# Changing a minibinder against the molybdopterin synthase catalytic subunit

The surface covered by this 94-residue minibinder ran across strands, loops and neighboring helices of the molybdopterin synthase catalytic subunit from Pseudomonadota. It presented tyrosine, tryptophan and methionine side chains among acidic and basic ones. All structures and effects on binding described here were computed, and none was tested experimentally.

Target sequence: MSATVRVRVQEGDFDVASLQRSLLQGDAAEGAIATFTGYVRNSNNDRPVLALELEHYPGMTERSITSIARDACARWPLLAVGVVHRVGKLKPANQIVWVGVSAKHREAAFAACEFIMDYLKTRAPFWKKETGPDGSHWVDARQSDNERAGRW

Starting binder sequence: SEEEELRESFDEIEDIFFEYLRETSDDPALAEELRAAFRRMREIVLESEDPLRGLRSDLEKLADAFAENGGVDKEELERRVEKKVRRLERRLSQ

In the starting model, the binder's second and third helices lay over the target's Tyr57, Met60 and Trp127. Salt bridges reached the target's Glu55, Arg63, Lys129 and Asp140. Each candidate was made from the best design so far, called the parent, and compared with it.

## N69L

With N69L, predicted binding came out weaker than for the parent. The binder's Asn69, in the loop after the third helix, had rested against the target's Arg63 and formed a hydrogen bond with it. A leucine side chain cannot make that bond, which may explain the loss, although the candidate could not be placed reliably on the target. The starting design remained the parent.

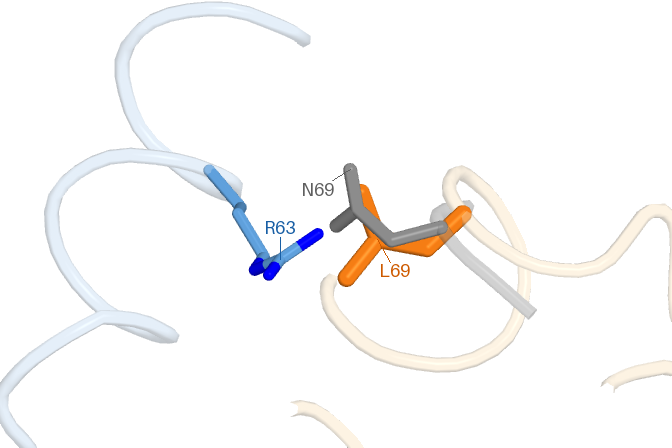
N69L is shown near the target's Arg63, with the old side chain in gray, the new one in orange and target residues in blue. The close-ups each come from a single predicted structure, whose polar contacts are dashed; the discussion ignores those that don't recur across predictions.

## N69Y

Applied to the parent, N69Y was predicted to disfavor binding. Tyrosine can form hydrogen bonds, but its hydroxyl sits at the far end of a large ring. The modeled placement was again uncertain, so it was only an inference that the target's Arg63 suited a short polar partner better than either replacement. Asn69 stayed in the binder.

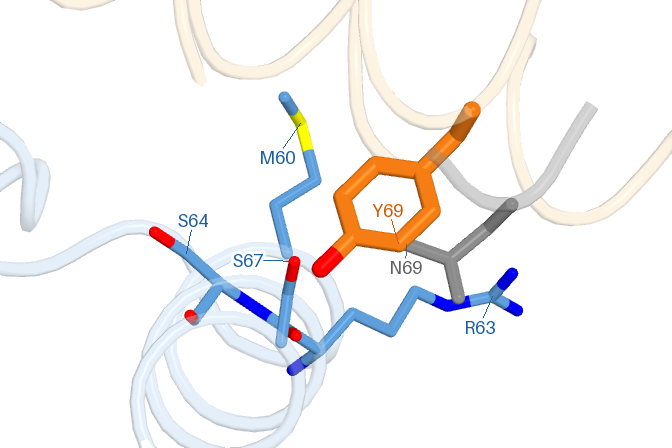
N69Y is shown with the target's Met60, Arg63, Ser64 and Ser67.

## E33Q/N69L

The E33Q/N69L candidate was expected to leave the binder less able to bind the target. Glu33, on the binder's second helix, had lain against the target's Gly59 and Met60 and formed a salt bridge with Arg63. Glutamine kept the shape but removed the charge. No dependable model of the complex emerged, and because N69L had been unfavorable alone, the effect of E33Q could not be separated. Neither change was kept.

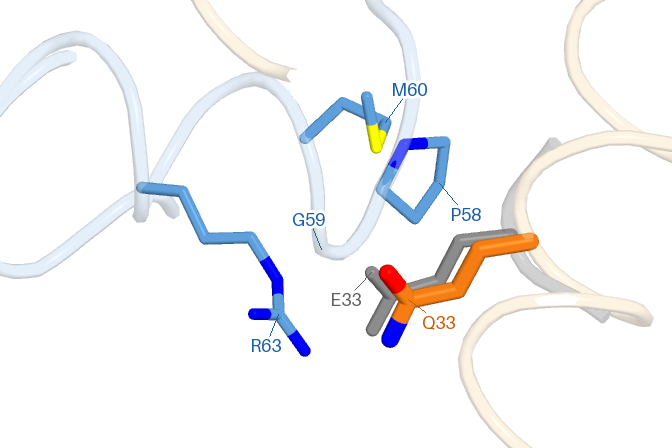
E33Q is shown near the target's Pro58, Gly59, Met60 and Arg63, with the candidate laid onto the parent's pose.

## D27H/E68D

With D27H/E68D, computed binding was weaker than for the parent. The binder's loop residue Asp27 had formed a salt bridge with the target's Arg63, while Glu68, on the third helix, had hydrogen-bonded to the target's Ser67. Histidine removed a negative charge at the first position, and aspartate shortened the reach at the second. Either could have mattered, but the candidate's position was too uncertain to tell, and both changes were dropped.

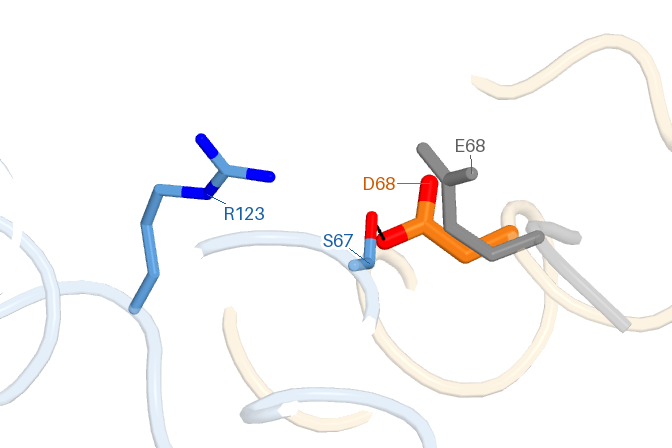
E68D is shown with the target's Ser67 and Arg123.

## E47I

E47I was predicted to disfavor binding when applied to the parent. Glu47, on the binder's second helix, had formed a salt bridge with the target's Lys129. Isoleucine offered that lysine no charged partner, a plausible cause that the unreliable model could not confirm. The glutamate was retained.

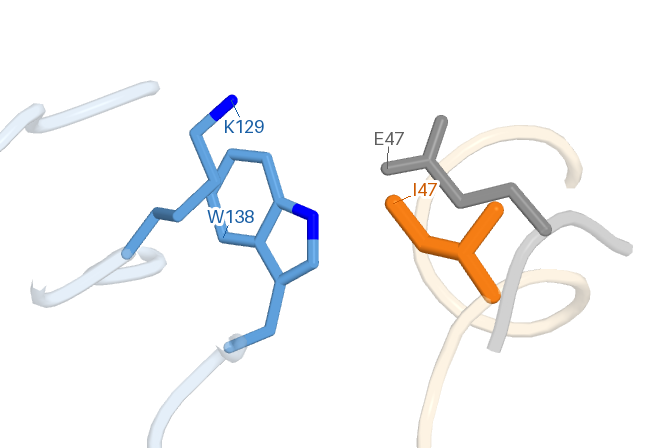
E47I is shown with the target's Lys129 and Trp138.

## E33V

The E33V candidate was modeled as less able to bind the target. Valine lacked both the charge that had paired the binder's Glu33 with the target's Arg63 and the length that had lain along Gly59 and Met60. Its own contacts could not be established. The result suggested that a small hydrophobic group was a poor substitute here, and the parent was unchanged.

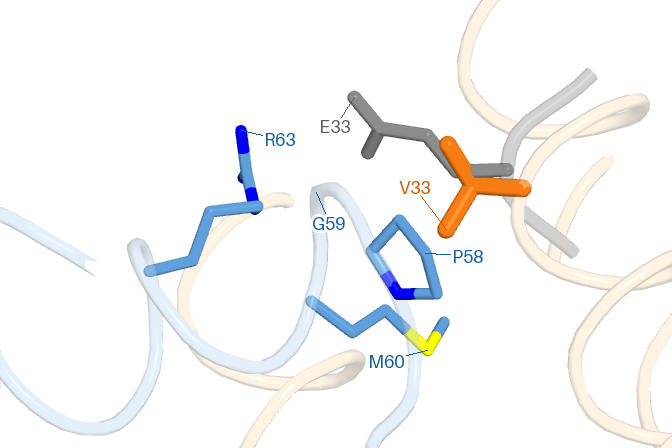
E33V is shown with the target's Pro58, Gly59, Met60 and Arg63.

## R40Y/R53M

With R40Y/R53M, binding was predicted to be weaker than for the parent. Arg40, on the binder's second helix, had touched the target's Tyr57 and formed a salt bridge with Glu55. Arg53, on the third helix, had paired with the target's Asp140. Both replacements left an acidic target residue without its positive partner, but the candidate had no well-defined placement and neither change was tested alone. Both arginines stayed.

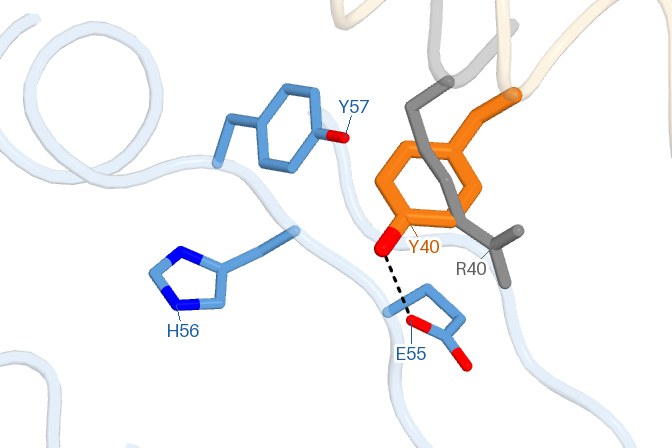
R40Y is shown with the target's Glu55, His56 and Tyr57.

## S57A/D58M

Applied to the parent, S57A/D58M favored binding in the predictions. Both positions lay on the binder's third helix, where neither Ser57 nor Ala57 held a steady contact with the target. Asp58 had sat against the target's Trp127. Met58 touched both Trp127 and Trp138, and its backbone hydrogen-bonded to the target's Tyr57. A flexible, nonpolar side chain probably suited these rings better than a carboxylate, which is costly to shield from water.

The binder also shifted, and its Arg53 left the target's Asp140 for His137. Alanine might have helped by stabilizing the helix, so the gain belonged to the pair. This candidate became the parent.

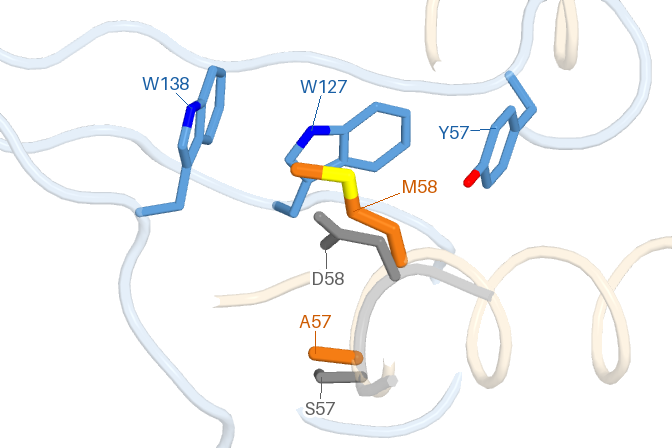
S57A/D58M is shown with the target's Tyr57, Trp127 and Trp138, with the old binder laid onto the new pose.

## L62Q

The L62Q candidate was expected to be less able to bind the target. Leu62, on the binder's third helix, had nestled against the target's Tyr57 and Met60, whereas Gln62 touched only Tyr57. The binder moved, and its Glu33 lost the salt bridge with the target's Arg63. A polar amide seemed a poor fit for this hydrophobic patch, and leucine was retained.

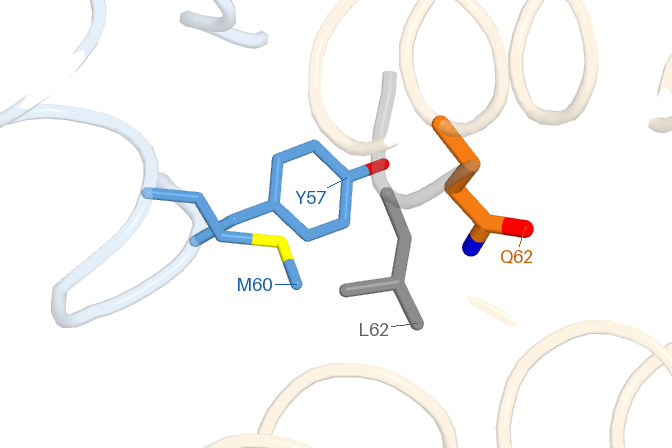
L62Q is shown with the target's Tyr57 and Met60.

## M41I/G54M

With M41I/G54M, predicted binding came out far stronger than for the parent. On the binder's second helix, Ile41 kept the contact that Met41 had made with the target's Tyr57. On the third, Gly54 had only grazed the target's Asp140, and Met54 also brushed Trp127 and Trp138. Elsewhere, the binder's Glu47 gained a salt bridge with the target's Lys129 and a hydrogen bond to Trp138, and its Arg53 returned to Asp140, while some other packing was lost.

The light contacts at the changed positions did not explain so large a gain. Replacing glycine may have steadied the helix, or isoleucine may have seated it better. Both changes were carried forward.

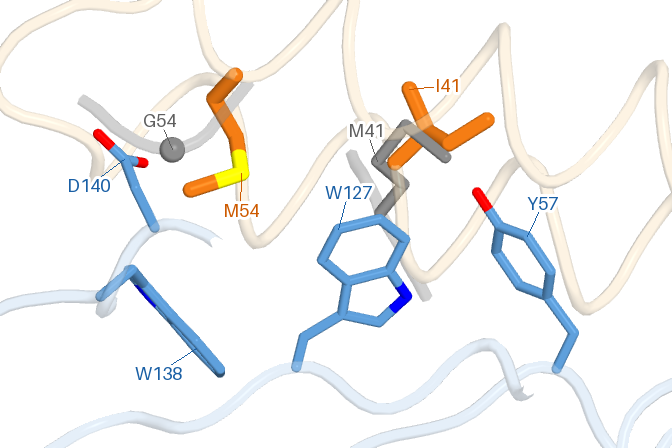
M41I/G54M is shown with the target's Tyr57, Trp127, Trp138 and Asp140.

## E43R

Applied to the parent, E43R was computed to favor binding. Glu43, on the binder's second helix, had made no lasting contact with the target, but Arg43 formed a salt bridge with the target's Glu53. It also came close to the like charge of the target's Lys129, and the binder's Glu68 lost a salt bridge with the target's Arg123. The new pairing apparently outweighed these costs, and the candidate became the parent.

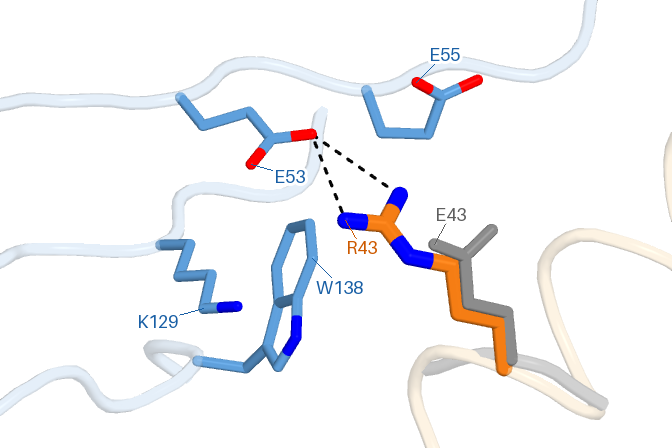
E43R is shown with the target's Glu53, Glu55, Lys129 and Trp138.

## E47L/E60M

The E47L/E60M candidate was predicted to be far less able to bind the target. The binder's Glu47 had bonded to the target's Lys129 and Trp138, whereas Leu47 made no steady contact. The binder's Arg43 also lost its bridge to the target's Glu53. Position 60, on the binder's third helix, had no regular target contact before or after. Together with E47I, this pointed to the loss of Glu47 as the likelier cause, though E60M could have contributed. Neither change was kept.

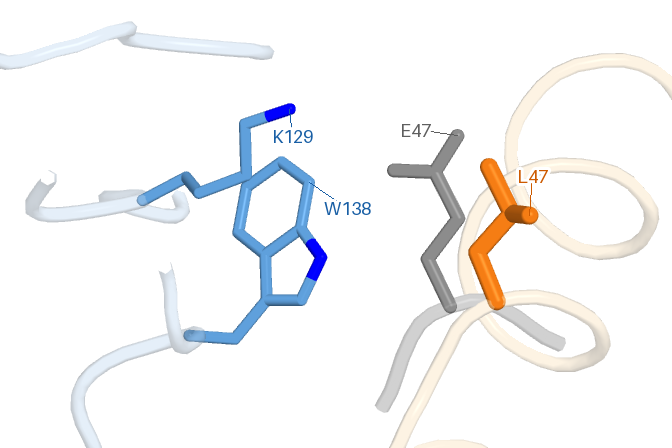
E47L is shown with the target's Lys129 and Trp138.

## M54Y

With M54Y, predicted binding was about equal to the parent's. In this parent, the binder's Met54 rested on the target's Trp127. Tyr54 kept that contact, reached Trp138 and Val139, and hydrogen-bonded to the Val139 backbone. The position evidently had room for a ring, but the added contacts brought no clear benefit, so methionine stayed.

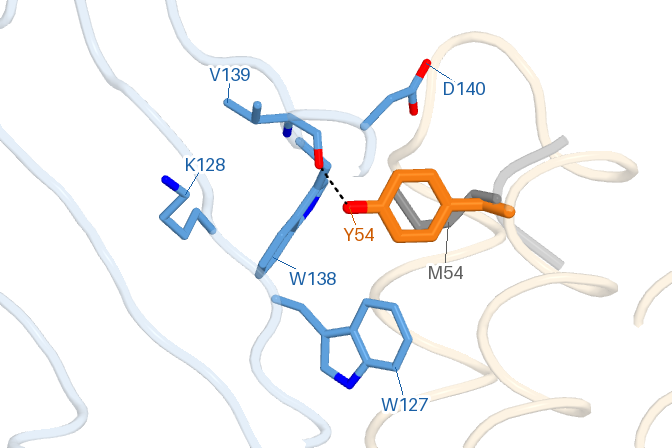
M54Y is shown with the target's Trp127, Lys128, Trp138, Val139 and Asp140.

## I41W

Applied to the parent, I41W strongly disfavored binding in the predictions. The binder's Ile41 had touched only the target's Tyr57. Trp41 also reached Glu55 and Pro58 and hydrogen-bonded to Glu55, but the binder shifted. Its Ala37 left the target's Tyr57, and its Glu33 lost the bridge to Arg63. The ring was probably too bulky for a space that had accommodated methionine and isoleucine, and the change was dropped.

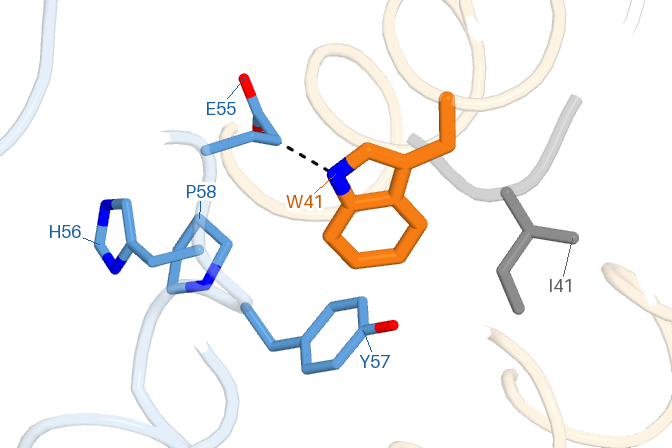
I41W is shown with the target's Glu55, His56, Tyr57 and Pro58.

## S48Q/M58R

The S48Q/M58R candidate was expected to be far less able to bind the target. The binder's loop position 48 only skimmed the target's Trp138 as either residue. Arg58 kept Met58's contact with the target's Trp127 and its backbone bond to Tyr57, but traded packing against Tyr57 for a salt bridge with Glu55. The binder's Arg40 lost its packing against Glu55 and its bond to the target's His56 backbone, and Arg43 lost its bridge to Glu53. A charge beside the aromatic rings may have disturbed these neighbors, although M58R was not tested alone. The parent was retained.

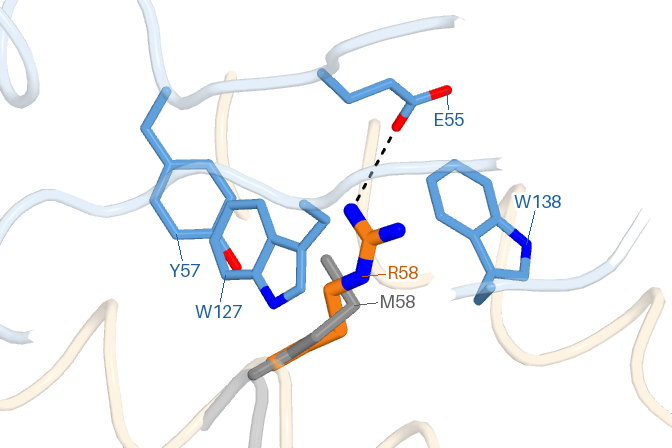
M58R is shown with the target's Glu55, Tyr57, Trp127 and Trp138.

## What the predictions favored on this target

The best design carried M41I/E43R/G54M/S57A/D58M. It was predicted to bind far better than the starting design, with a confidently modeled interface.

Final binder sequence: SEEEELRESFDEIEDIFFEYLRETSDDPALAEELRAAFRRIRRIVLESEDPLRMLRAMLEKLADAFAENGGVDKEELERRVEKKVRRLERRLSQ

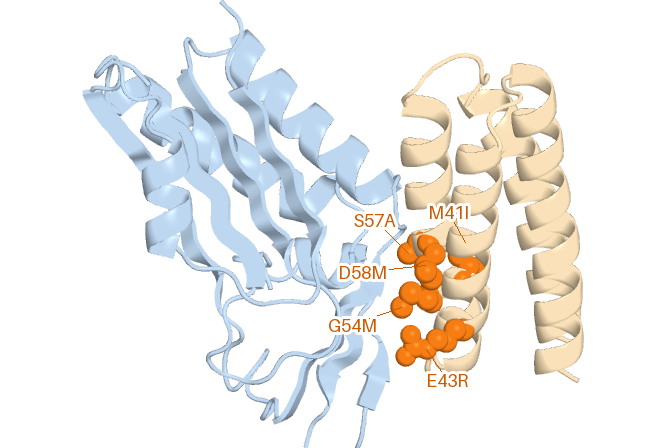
The whole final complex is shown with the target in pale blue, the binder in pale orange and the side chains that differ from the start as orange spheres.

The predictions favored a nonpolar center over the target's Tyr57, Met60, Trp127 and Trp138. The binder's Ala37, Ile41, Ile44, Met54, Met58, Leu62 and Ala65 supplied it. Position 41 suited a medium-sized hydrophobic residue, and position 62 preferred leucine to glutamine. Position 54 took methionine or tyrosine about equally well. Methionine at 58 appeared preferable to either charged residue, though it was only compared within paired changes.

Around this center, the predictions favored complementary charges. The binder's Glu33 and Glu47 met the target's Arg63 and Lys129, while its Arg40, Arg43 and Arg53 met the target's Glu55, Glu53 and Asp140. The binder's Asn69 also fared better than either replacement in the starting design, although it made no steady contact in the final model.

The computed results argued against swapping these charged partners for hydrophobic residues, putting charge or a polar amide into the center, or crowding position 41. Added contacts alone were a poor guide, since their predicted value seemed to depend on the rest of the interface staying in place.